Biochemist: The target is the biliverdin-producing heme oxygenase of Rhodospirillales bacterium YIM 152171: MRERLRRSTATLHRRAEAAMALESRLASPESYRLLLCRLLGLHRPLETAMPRIGWSGTGIDIPARRKCGWLEADLRDLGTGEAALAAIPSCPFLPRLESAAAGLGALYVSEGASLGGRIVLRQASQRLGIDARHGGRFFASYGPDTGPMWRACVTALDTLDCRSPAADEAQAAAEAMFVAFETWLSMPRAS

The starting minibinder is: MLAFFLFWYFIDELYDAAERNPEARELYRQLADMLDDDDLFDDDDQTSRLFDRAYRLVERLEND

Structural biologist: However plausible, all the structures and binding effects here are computed, not measured.

Biochemist: How does the binder fare with F to R at position 4, F to Y at 10, L to F at 40 and E to D at 62?

Structural biologist: It is predicted to bind far more weakly, with no reliable pose. F4 lies among target M20, V120, F138 and F139, a greasy site that probably disfavors charge, though the other substitutions may contribute.

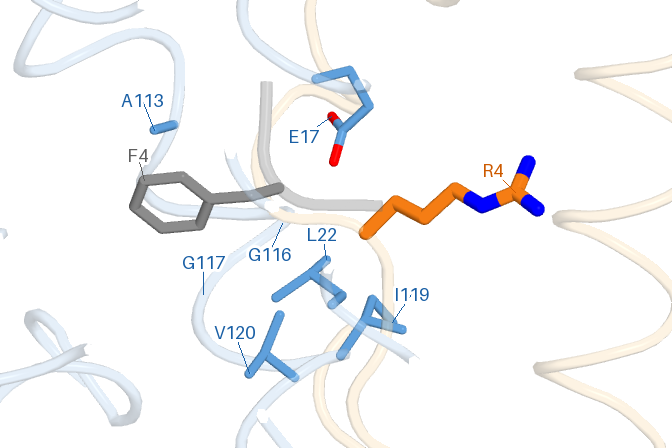
F to R at position 4, overlaid on the earlier pose near target A113 and V120, with the old side chain gray, the new orange and target residues blue. In every panel, a dashed line is a polar contact in that particular model; the discussion ignores those that don't recur across predictions.

Biochemist: Do D to A at position 12, D to Y at 16 and F to M at 41 help or harm?

Structural biologist: They harm predicted binding badly, leaving no trustworthy pose. Acidic groups near target R2 and R6 disappear, along with a ring against target L115 and I119. Either loss could matter.

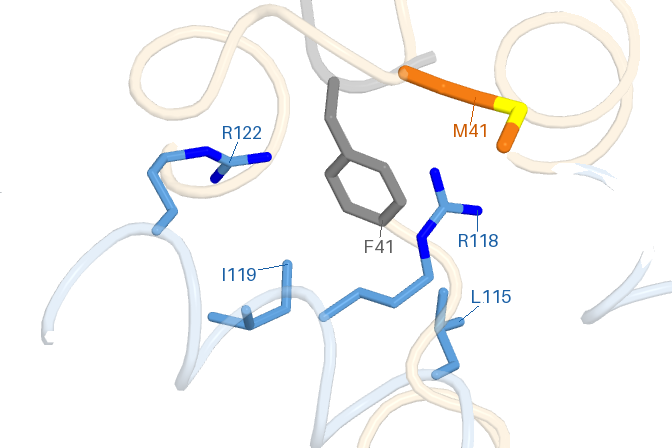
F to M at position 41, overlaid on the earlier pose near target L115, I119 and R122.

Biochemist: Does L to V at position 2 gain or lose affinity?

Structural biologist: It loses much of its predicted affinity, and its placement is uncertain. L2, in the opening loop, touches target L22, L26, V120 and Q123. Shorter valine may not reach them.

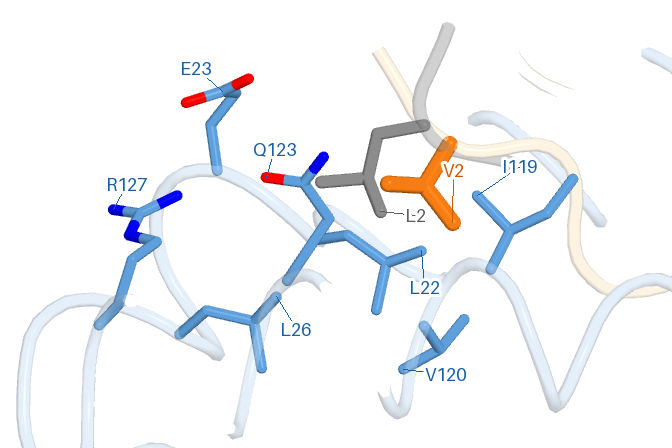
L to V at position 2, near target L22, L26 and V120.

Biochemist: How does the variant with A to G at position 3, F to P at 4, D to E at 12 and F to Y at 41 compare with the start?

Structural biologist: It outperforms the start in the predictions and becomes the current lead. G3 gains a backbone hydrogen bond to target E17, while P4 loses one but still touches target M20 and V120. The longer E12 forms a salt bridge with target R2 and reaches target W150, and Y41 trades packing for a backbone hydrogen bond with target R122. Credit cannot be divided among them.

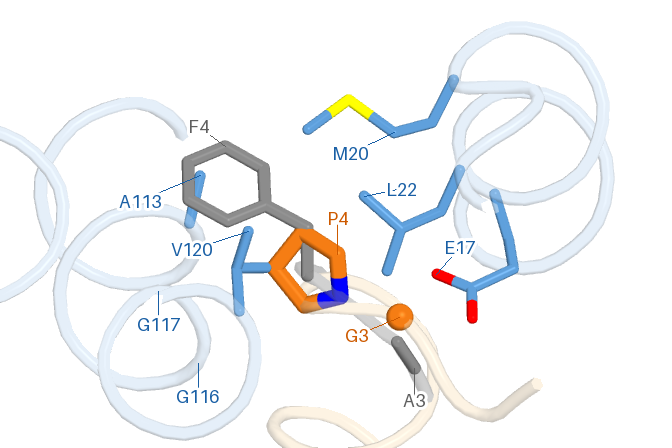
F to P at position 4 and A to G at 3, near target E17, M20 and V120.

Biochemist: Describe binding with M to L at position 1, G to H at 3 and D to W at 36.

Structural biologist: It is predicted to be far weaker, without a dependable pose. In the current lead, M1 rests on target L22 and L26, G3 bonds to target E17, and D36 only grazes the target. Branching or added bulk might disrupt that fit.

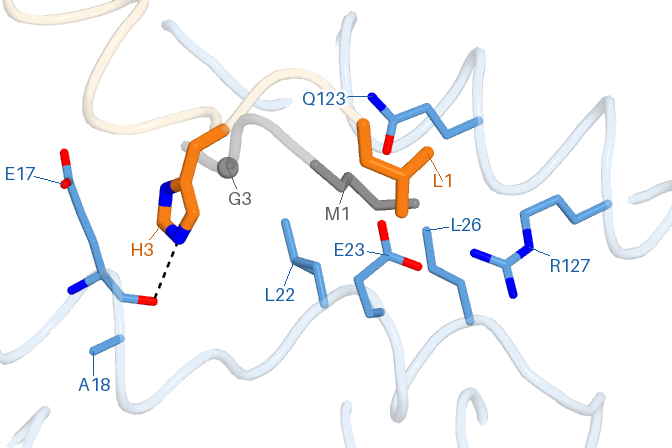
M to L at position 1 and G to H at 3, near target E17, L22 and L26.

Biochemist: Does W to F at position 8 help or harm?

Structural biologist: It helps predicted binding greatly, making this the current lead. Both rings touch target H13, Y108, V109, G112, W150 and F178, so that list alone explains little. However, binder F5 now reaches target M20, and binder F7 and I11 reach target L115. The smaller ring may let the first helix settle better.

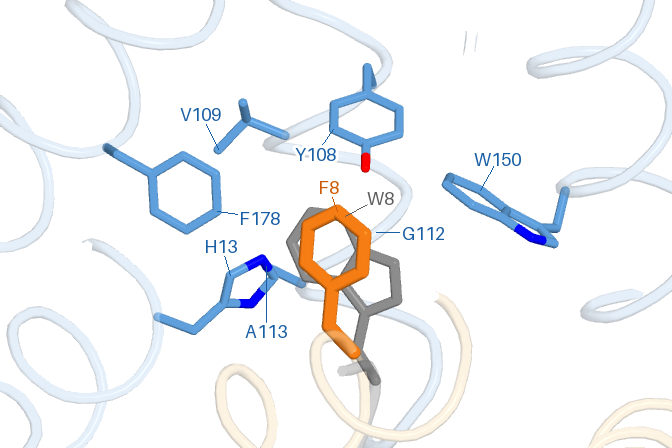
W to F at position 8, near target H13, Y108, W150 and F178.

Biochemist: Is affinity gained or lost with L to M at position 6, F to R at 7 and F to Y at 8?

Structural biologist: Predicted affinity drops sharply, and no convincing pose emerges. L6 lies against target E17, and F7 covers target L115 and I119. A charge on that nonpolar patch, or a hydroxyl in F8's pocket, could be costly.

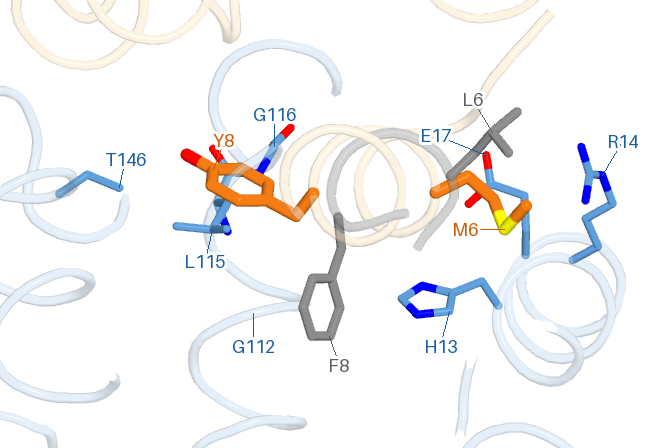
F to Y at position 8 and L to M at 6, overlaid on the earlier pose near target H13, E17 and G112.

Biochemist: How do Y to E at position 28, L to F at 35 and E to G at 62 compare with the current lead?

Structural biologist: They fall far short in the predictions, and the binder shifts. L35, in the second helix, fits against target L115, T146 and G147, whereas F35, perhaps too bulky, sits on target R118 and I119. E28 gains a salt bridge to target R151, but G62 loses the one to target R14.

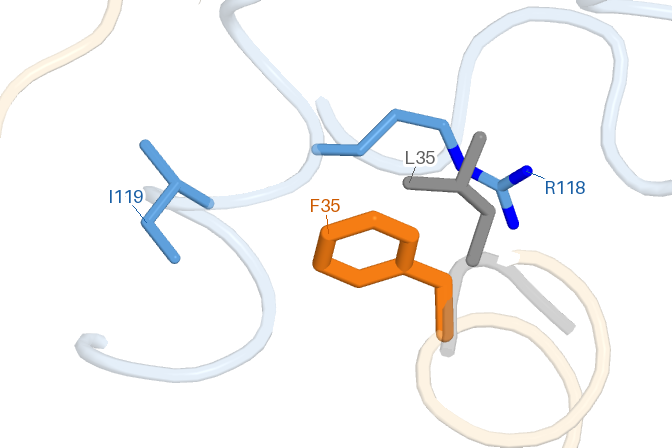
L to F at position 35, near target R118 and I119, with the old binder overlaid on the new pose.

Biochemist: Describe binding with F to R at position 7, Y to S at 15, F to M at 51 and Y to E at 55.

Structural biologist: It is expected to be far weaker, with the pose unresolved. F7 and F51 both touch target I119, and Y15 lies against target R2. Stripping these rings probably costs packing, though no substitution is isolated.

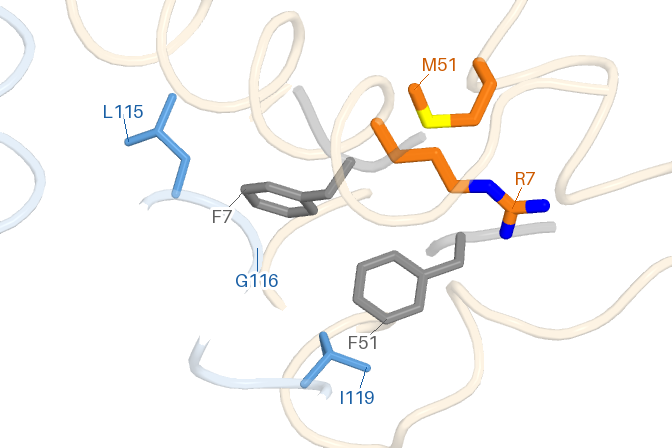
F to R at position 7 and F to M at 51, near target L115 and I119.

Biochemist: Do M to A at position 1, L to K at 6 and E to D at 12 help or harm?

Structural biologist: They harm predicted binding severely. A1 no longer reaches target L26 or Q123, while K6 keeps its hold on target E17. D12 pairs with target R2 and R6 but loses the hydrogen bond to target Y108. Binder F7 and F8 also shed packing, suggesting a poorer helix fit.

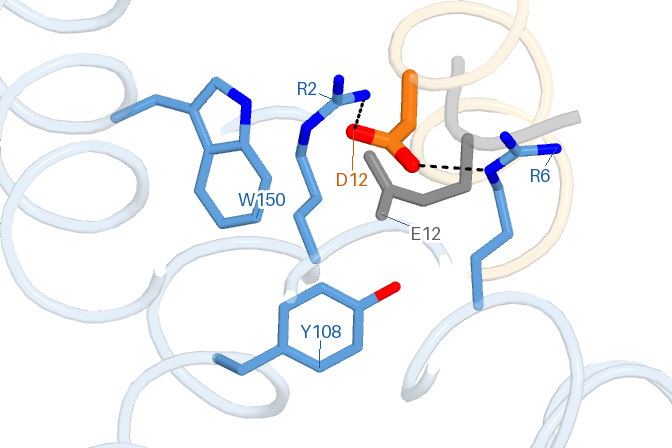
E to D at position 12, near target R2, R6 and Y108.

Biochemist: Do Y to H at position 15, D to A at 16 and L to V at 35 gain or lose affinity?

Structural biologist: They gain predicted affinity, and this becomes the current lead. H15 adds a hydrogen bond to target R2. Alanine at 16 gives up a salt bridge to target R6 but may relieve repulsion from target E3. V35 retains target L115 and T146 while losing G147. Any of these could drive the gain.

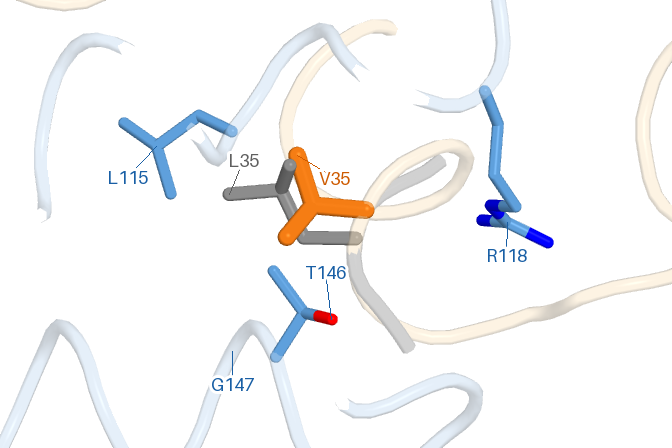
L to V at position 35, near target L115, R118 and T146.

Biochemist: How do L to A at position 2, F to Q at 5, E to I at 12 and F to Y at 51 compare with the current lead?

Structural biologist: They fall far below it in predicted affinity, with no credible pose. F5 nestles among target M20, A113, F178 and F181, where polar glutamine probably fits poorly. Isoleucine also cannot reproduce E12's bonds to target R2 and Y108.

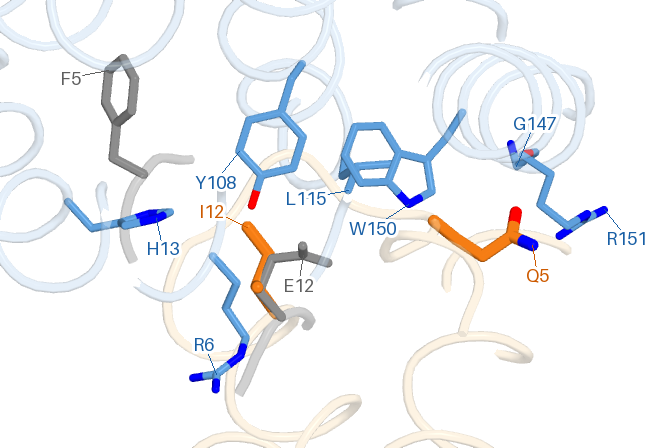
F to Q at position 5 and E to I at 12, overlaid on the earlier pose near target R6, H13 and Y108.

Biochemist: Describe binding with F to T at position 5, Y to R at 9, L to A at 40 and D to L at 44.

Structural biologist: It is modelled as far weaker. T5 hydrogen-bonds to the target backbone but no longer reaches target M20, F178 or F181. R9 brings positive charge beside target R14, and L44 forfeits the salt bridge to target R122. Each could contribute, while position 40 stays off the interface.

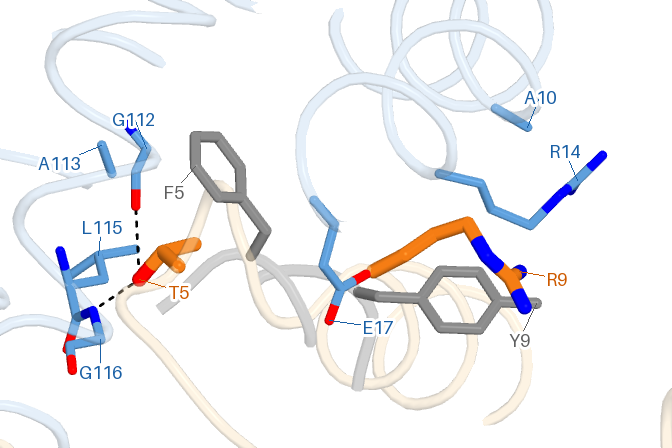
F to T at position 5 and Y to R at 9, near target R14 and A113, with the old binder overlaid on the new pose.

Biochemist: Does S to Q at position 48 help or harm?

Structural biologist: Neither, really, in the predictions, so the current lead stays. Neither side chain at this third-helix position steadily touches the target.

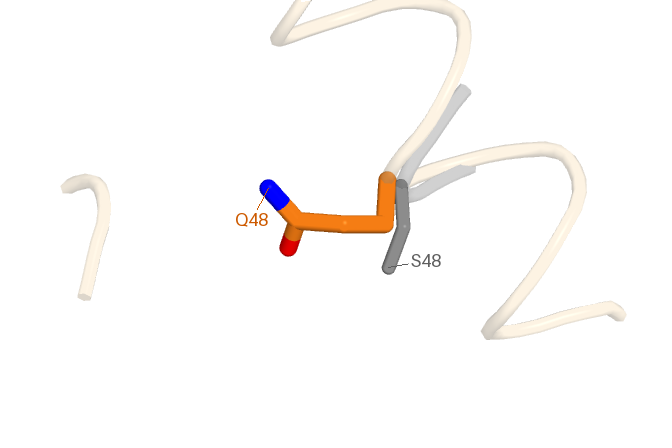
S to Q at position 48, with no target residue close enough to draw.

Biochemist: Does D to N at position 38 gain or lose affinity?

Structural biologist: Predicted affinity is about the same, and D38 stays. This loop residue loses its salt bridge to target R118, but asparagine hydrogen-bonds there and touches target P144, which may compensate.

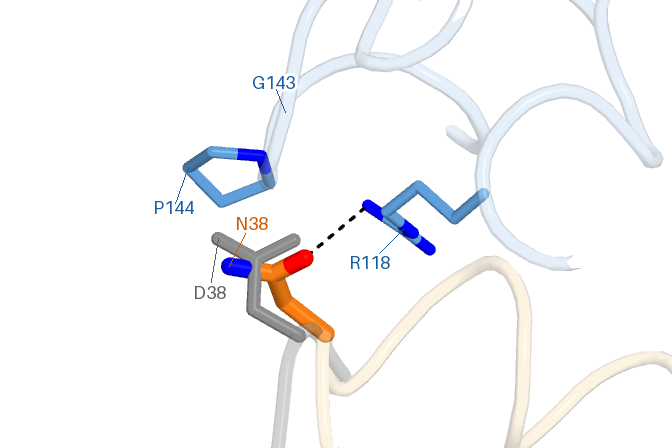
D to N at position 38, near target R118 and P144.

Biochemist: How do M to Y at position 1, E to W at 12, V to A at 35 and D to N at 38 compare with the current lead?

Structural biologist: They fall far short in the predictions. Y1 bonds to target R127 but leaves target L22. W12 adds packing yet loses the salt bridge to target R2, and A35 merely brushes its site. Since N38 is tolerated alone, the other substitutions are likelier causes.

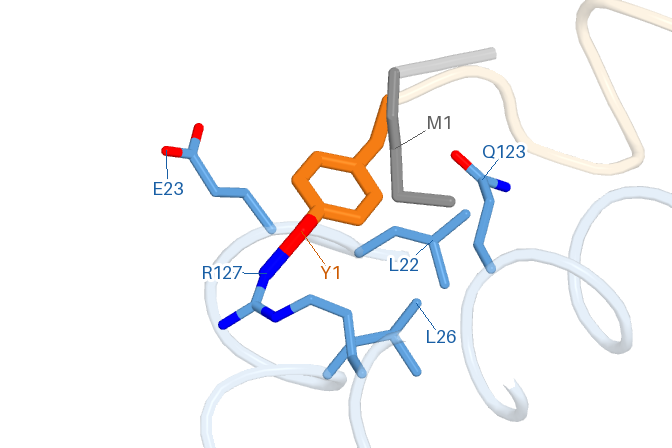
M to Y at position 1, near target L22, L26 and R127.

Biochemist: Which design is best overall?

Structural biologist: The current lead, carrying G3, P4, F8, E12, H15, A16, V35 and Y41. It has a confidently modelled interface and is predicted to bind far better than the start: MLGPFLFFYFIEELHAAAERNPEARELYRQLADMVDDDDLYDDDDQTSRLFDRAYRLVERLEND

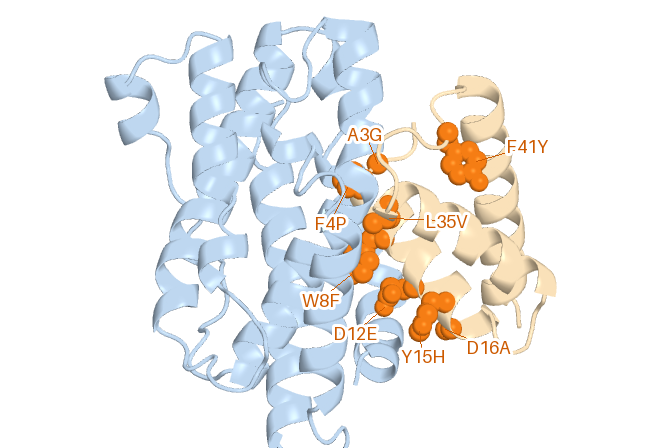
The final complex, target pale blue and binder pale orange, with side chains that differ from the start as orange spheres.

Biochemist: What does this target want from a binder?

Structural biologist: The predictions favor a first helix with a nonpolar face: F5 against target M20, F178 and F181, F7 over target L115 and I119, and phenylalanine rather than tryptophan at 8. Ahead of these, they favor M1 on target L22 and L26, leucine over valine at 2, and backbone bonding to target E17. Position 35 seems to suit a medium aliphatic side chain.

Around that core, they favor acidic or hydrogen-bonding partners for the target's arginines: binder E12 and H15 for R2, D38 or N38 for R118, D44 for R122 and E62 for R14. They argue against polar or charged replacements for the core rings, and against positive charge beside those arginines. Most of these preferences are inferred from combined substitutions, so the single changes at positions 2 and 8 give the firmest guidance.